Side-chain replacements in a nanobody against a phage protein

The target was a small phage protein from Enterobacterales, possibly one domain of a longer chain. Its binding site was mostly helical, with exposed aromatic rings lying among acidic side chains.

Target sequence: MAKSPMKLMLRAWNKELKNPEWGMGNRKHRKACARDFAGASIETDADIPNQAEADDRLAEELTYWTD

Starting nanobody sequence: EVQLVESGGGLVQPGGSLRLSCAASGFTDNNRAMYWVRQAPGKGLEWVATISPDGSDTYYVDSVKGRFTISRDNAKKSLYLQMNSLRAEDTAVYYCARFGSIEEPSTGRPRTRLYRGQGTLVTVSS

Predicted complex (target, then binder):
């Protein structure tokens, strides 16, 4: 069965937030942020059918963060 | 339009307290988690505190746990950070942040963006 959009985005955000540039060294805090960030991604647009598209979606969203 | 405006920063002695506020306006999407993020001079960002949309769950970076308290008032669309027992290493510009939707200019598809304000400077010095 295909993974849900939430699971796909959560995996992508968990990996990204381990990047030290985020300053999220506390694992509990980092995990909580990943859930919130993934929730925002899917609430905005849940058309995420697989992990490759979740990873692409995350990369695109990071582009908008630099404005 | 979307705005986040921080206030309450200033100069304070070690051991002192400050209360930061953030006023949010212009967001049309659902209520979201909110964050305080700080940047010390010459350093990267540090995610200090997180609060859930209804205010029931909070998380802190270890260096501020027990000293800082994040809270929110959804009726006033405001976010707060109570900072006690301040130390020199807490000196930073403090930003409030939350996600909002943005429409990608070229395709019109909705995408997620983190919004943050101009920041408010907290200086902890003798």
């Amino acid at each position: 069965m295909a993974k849900s959009p939430m699971k796909l985005m959560l995996r992508a955000w968990n990996k990204e937030l381990k990047n030290p540039e985020w300053g999220m060294g506390n694992r509990k805090h980092r995990k909580a942020c990943a859930r919130d960030f993934a929730g925002a991604s899917i609430e905005t647009d849940a058309d995420i059918p697989n992990q490759a598209e979740a990873d692409d979606r995350l990369a695109e969203e990071l582009t908008y963060w630099t404005d | 339009e979307v705005q986040l405006v921080e206030s309450g920063g200033g100069l304070v002695q070690p051991g002192g307290s400050l209360r930061l506020s953030c006023a949010a306006s212009g967001f049309t999407d659902n209520n979201r988690a909110m964050y305080w993020v700080r940047q010390a001079p010459g350093k990267g960002l540090e995610w200090v505190a997180t609060i859930s949309p209804d205010g029931s769950d909070t998380y802190y970076v270890d260096s501020v746990k027990g000293r800082f308290t994040i809270s929110r008032d959804n009726a006033k669309k405001s976010l707060y950070l109570q900072m006690n027992s301040l130390r020199a290493e807490d000196t930073a510009v403090y930003y409030c942040a939350r996600f909002g939707s943005i429409e990608e200019p070229s395709t019109g598809r909705p995408r997620t963006r983190l919004y943050r304000g101009q920041g408010t400077l907290v200086t902890v010095s003798s």

All structures were computer models, and the effects on binding were predicted from them rather than measured. Residues are numbered sequentially along each chain, not by an antibody scheme.

The first variant changed arginine 111 to aspartate in CDR3 and was predicted to be severely damaging. Arg111 had formed salt bridges with target Asp45 and Glu60 and rested against Tyr64 and the like-charged Arg57. The variant could not be placed reliably, but a carboxylate between those acids would probably be repelled.

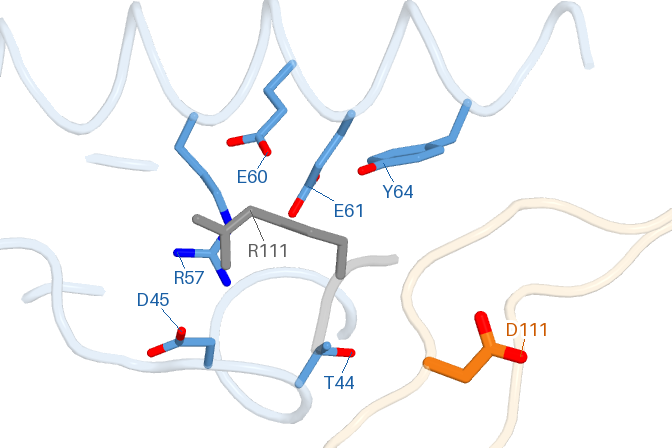
Arginine 111 to aspartate, laid onto the earlier pose near target Asp45, Arg57 and Glu60, with the old side chain gray, the new one orange and target residues blue. Each close-up shows one of several predicted models, with close polar atoms joined by dashes; the discussion ignores those that don't recur across predictions.

Changing proline 105 to threonine and arginine 113 to histidine left predicted affinity about the same. Thr105 settled against target Tyr64, while His113 gave up packing on that residue but kept the hydrogen bond to its backbone. These shifts may have offset each other.

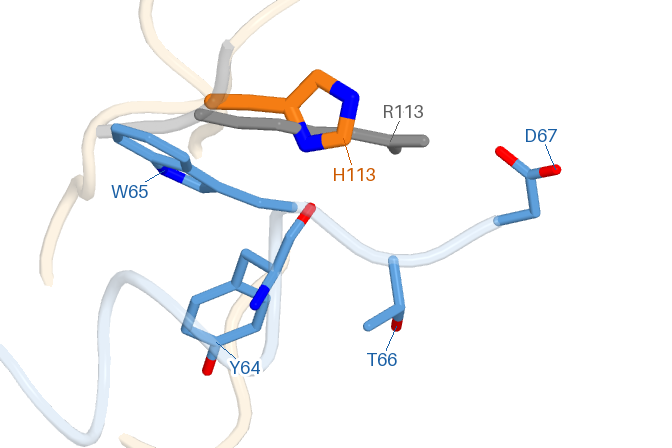
Arginine 113 to histidine beside target Tyr64 and Trp65.

Tyrosine 35 to lysine in CDR1, with arginine 111 to histidine, was predicted to impair binding greatly. No dependable pose emerged. Tyr35 had lain against target Phe37, and the shorter, mostly neutral histidine was unlikely to preserve the salt bridges of Arg111, so either replacement could have been responsible.

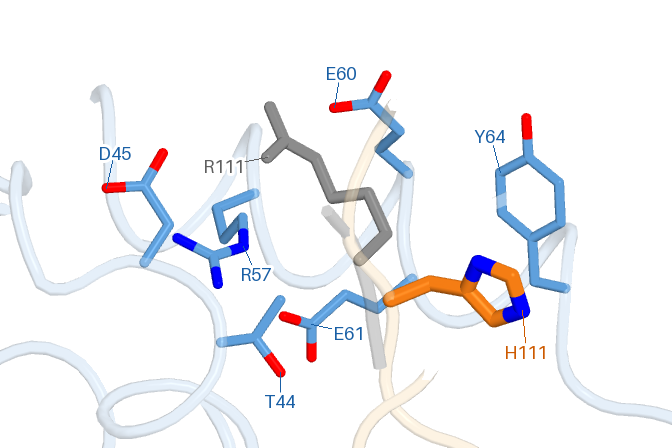
Arginine 111 to histidine near target Asp45, Arg57 and Glu60.

Proline 110 to alanine was predicted to be tolerated. The proline had leaned on target Thr44, whereas alanine only grazed Thr44 and Asp45, suggesting that the ring contributed little.

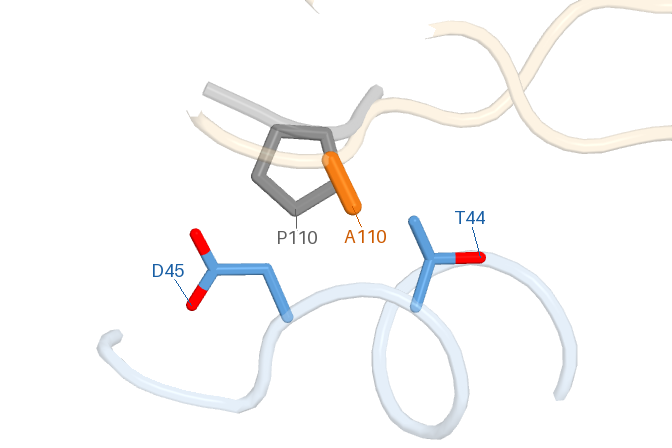
Proline 110 to alanine beside target Thr44 and Asp45.

Isoleucine 102 to leucine with arginine 109 to lysine made no appreciable difference to predicted binding. Position 102 lost a faint contact with target Tyr64, and lysine did not reproduce the arginine's salt bridges to target Asp45 and Asp47. Those bridges appeared dispensable.

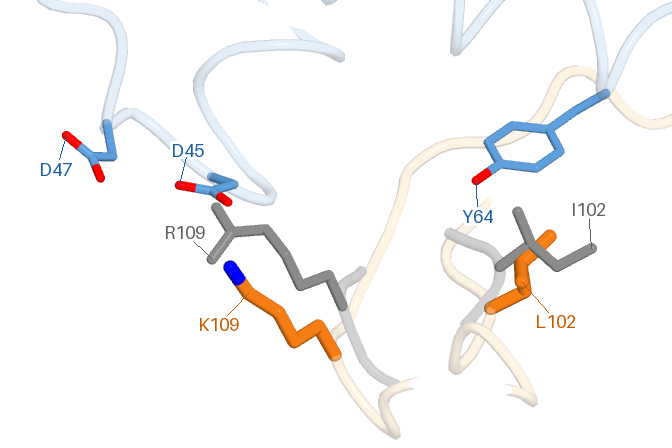
Arginine 109 to lysine and isoleucine 102 to leucine, with target Asp45, Asp47 and Tyr64.

When proline 110 was changed to lysine, predicted affinity increased, and this variant displaced the start as the best design so far. Like proline, lysine lay against target Thr44. Elsewhere, binder Arg32 gained a hydrogen bond to the backbone of target Asp36 and binder Ile102 met target Tyr64, although binder Thr112 lost hydrogen bonds. A positive charge may have suited the acidic surroundings, but Lys110 formed no salt bridge to show it.

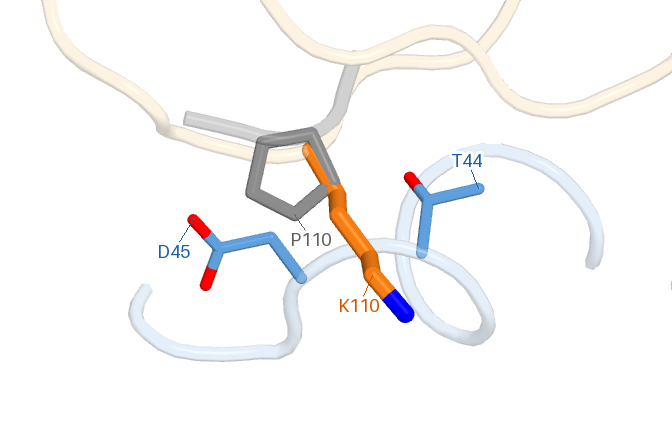
Proline 110 to lysine beside target Thr44 and Asp45.

On that background, asparagine 30 to phenylalanine with tyrosine 35 to alanine was predicted to be highly damaging. Asn30 had hydrogen bonded to target Glu43, and Tyr35 had covered target Cys33 and Phe37. Removing the ring plausibly left a gap, but the pose was uncertain and neither replacement was tested alone.

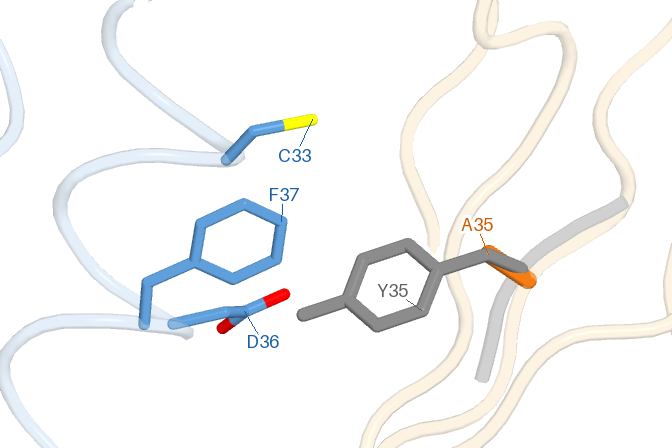
Tyrosine 35 to alanine facing target Cys33, Asp36 and Phe37.

Serine 101 to valine together with glutamate 104 to aspartate was predicted to be advantageous, and both were carried forward. Position 101 only brushed target Thr44 before and after. The shorter acid at 104 stayed near target Tyr64 and withdrew from Glu60, perhaps easing repulsion, but such faint contacts did not really explain the gain.

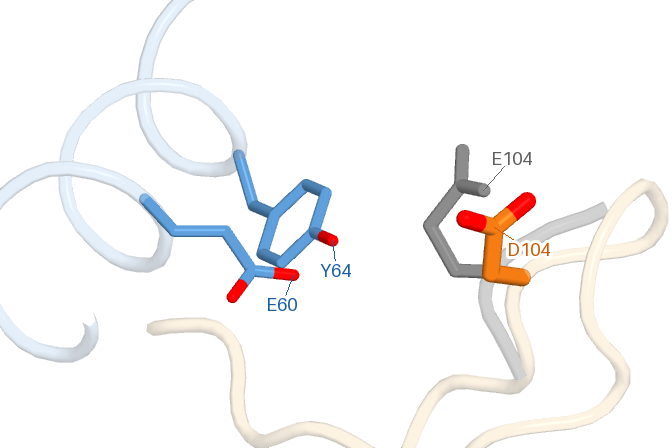
Glutamate 104 to aspartate near target Glu60 and Tyr64.

Phenylalanine 99 to leucine was predicted to be neutral and was not kept. Leucine still reached target Phe37 and Trp65, exchanging contact with Ala40 for Asp36. This hydrophobic patch apparently did not require an aromatic partner.

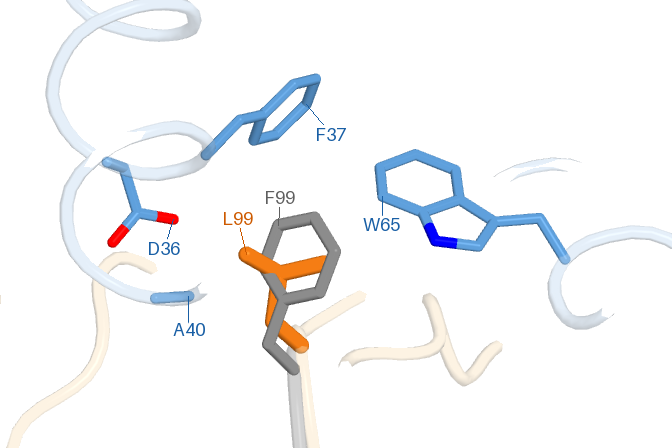
Phenylalanine 99 to leucine among target Asp36, Phe37, Ala40 and Trp65.

Phenylalanine 99 to valine with threonine 112 to proline was predicted to improve binding, and this became the best design so far. Valine retained contact with target Phe37 and Trp65. Thr112 had touched target Ala40 and Glu61, and proline extended that footprint to Ser41 and Thr44. Its ring may have fitted the helix surface while stiffening CDR3, though the gain belonged to the pair.

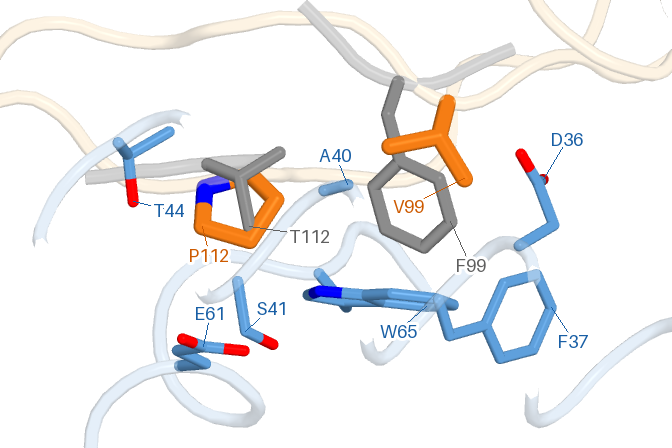
Threonine 112 to proline and phenylalanine 99 to valine, with target Phe37, Ala40, Thr44 and Trp65.

With tyrosine 35 to arginine and tyrosine 59 to proline, predicted affinity decreased sharply. Binder Arg35 still lay on target Cys33 and Phe37, and made a salt bridge to Asp36 where tyrosine had made a hydrogen bond. In CDR2, Pro59 kept contact with target Lys28 and His29 but lost target Ala32 and a hydrogen bond to the target's own Arg35. Proline may also have distorted its strand, and the new charge pair did not rescue the variant.

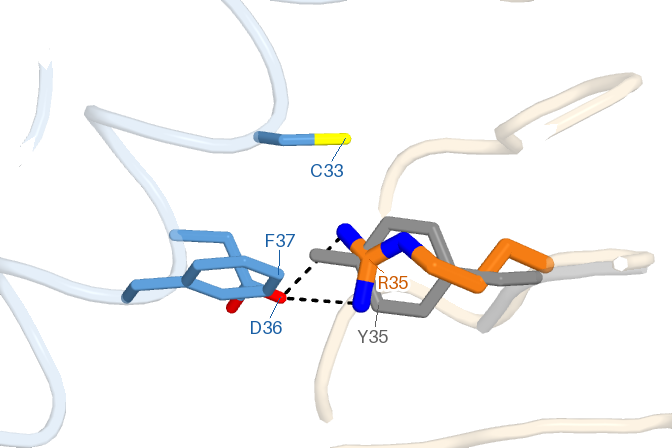
Tyrosine 35 to arginine facing target Cys33, Asp36 and Phe37.

Leucine 114 to tyrosine was predicted to impair binding severely. Leucine had simply rested on target Trp65, and tyrosine added a backbone hydrogen bond there and contact with Thr66. However, binder Ile102 and Asp104 both let go of target Tyr64, suggesting that the larger ring shifted CDR3 at a net cost.

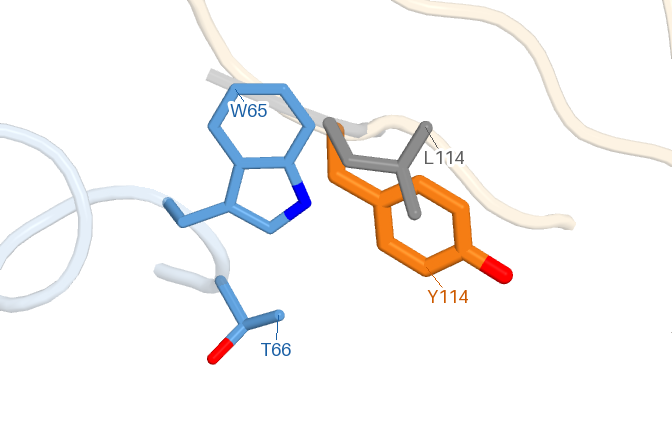
Leucine 114 to tyrosine beside target Trp65 and Thr66.

Isoleucine 102 to aspartate with leucine 114 to phenylalanine was predicted to be damaging. Phe114 stayed on target Trp65, but neither Asp102 nor Asp104 of the binder held target Tyr64. Either the added bulk or the exchange of a hydrophobic side chain for an acid could have loosened that part of the loop.

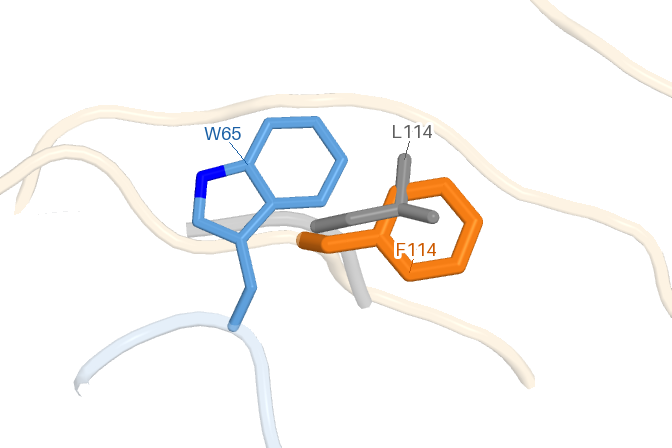
Leucine 114 to phenylalanine beside target Trp65.

After isoleucine 102 was changed to leucine and proline 112 to glycine, predicted affinity decreased. Leu102 preserved the contact with target Tyr64. Gly112 made a backbone hydrogen bond to target Trp65 but surrendered the packing against Ala40, Ser41, Thr44 and Glu61, making it the likelier cause.

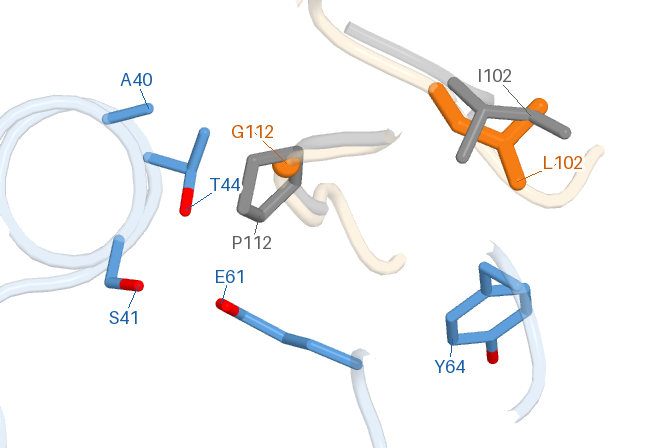
Proline 112 to glycine and isoleucine 102 to leucine, with target Ala40, Thr44, Glu61 and Tyr64.

Arginine 109 to tyrosine with proline 112 to leucine was predicted to impair binding. Position 109 lost only a glancing contact with target Glu60. Leu112 kept the proline's partners and also reached target Trp65, yet binder Ile102 and Asp104 came away from target Tyr64. Loop shape may have mattered more than added contact.

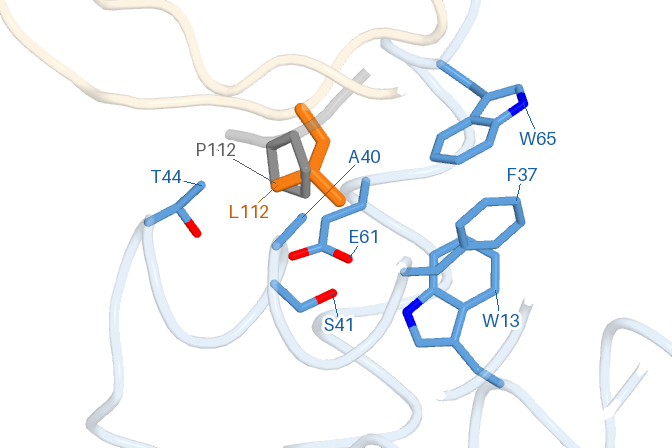
Proline 112 to leucine among target Ala40, Ser41, Thr44, Glu61 and Trp65.

Threonine 50 to valine in CDR2, with aspartate 104 to serine, was predicted to be tolerated but was not retained. Val50 traded a hydrogen bond to target His29 for packing against it. Ser104 kept both the hydrogen bond and the packing with target Tyr64, so a charge seemed unnecessary there.

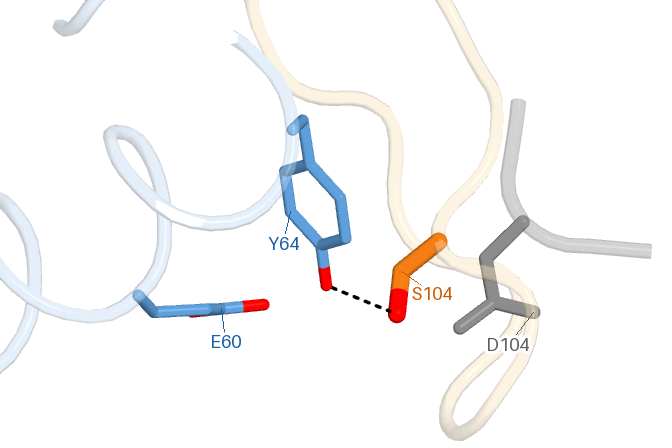
Aspartate 104 to serine near target Glu60 and Tyr64.

Arginine 32 to glutamate in CDR1, with leucine 114 to tryptophan, was predicted to be strongly damaging. Arg32 had formed salt bridges with target Asp36 and Glu43, and glutamate put a negative charge beside both. Trp114 spread from target Trp65 onto Phe37 and Thr66. Repulsion was a likely cause, but bulk at 114 had fared badly before and may have contributed.

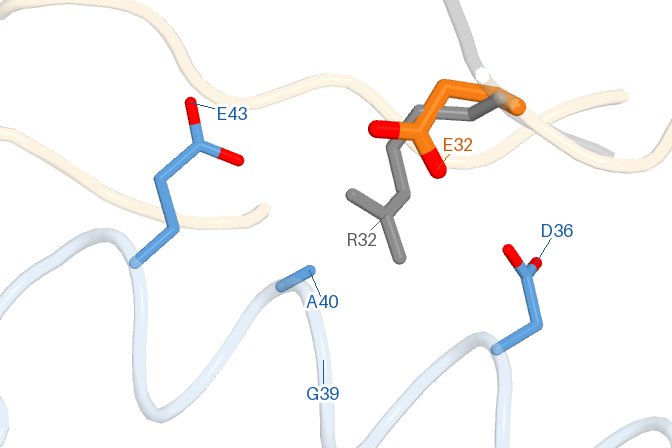
Arginine 32 to glutamate near target Asp36, Ala40 and Glu43.

The best design overall carried Val99, Val101, Asp104, Lys110 and Pro112, all in CDR3. It was predicted to bind far better than the start, with moderate confidence in the modelled interface.

Final nanobody sequence: EVQLVESGGGLVQPGGSLRLSCAASGFTDNNRAMYWVRQAPGKGLEWVATISPDGSDTYYVDSVKGRFTISRDNAKKSLYLQMNSLRAEDTAVYYCARVGVIEDPSTGRKRPRLYRGQGTLVTVSS

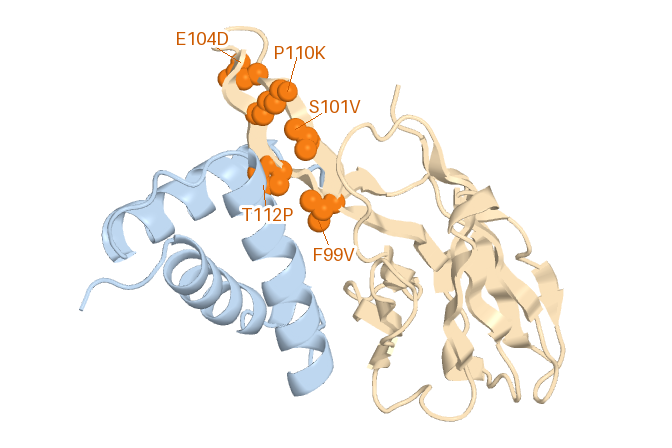
The final complex, with the target pale blue, the binder pale orange and side chains that differ from the start as orange spheres.

For this target, the predictions favored arginine at binder positions 32 and 111, the former facing target Asp36 and Glu43 and the latter target Asp45 and Glu60. They also favored keeping binder Tyr35 against target Phe37 and binder Tyr59 against target Lys28 and His29, although these tyrosines, like Arg32, were changed only alongside other residues. Framework Trp47, never varied, covered target Trp22, Met24 and Phe37.

In CDR3, the preferred side chains were compact: an aliphatic residue at 99 and leucine at 114 on target Trp65, proline at 112 against the helix bearing target Ala40 and Thr44, and a hydrophobic residue at 102 with a short hydrogen-bonding one at 104 on target Tyr64. Lysine was favored at 110. The predictions argued against acids facing the target's acidic patches, aromatic bulk at 114, and probably glycine or leucine at 112. Added contacts generally did not pay when binder residues 102 and 104 lost their hold on target Tyr64.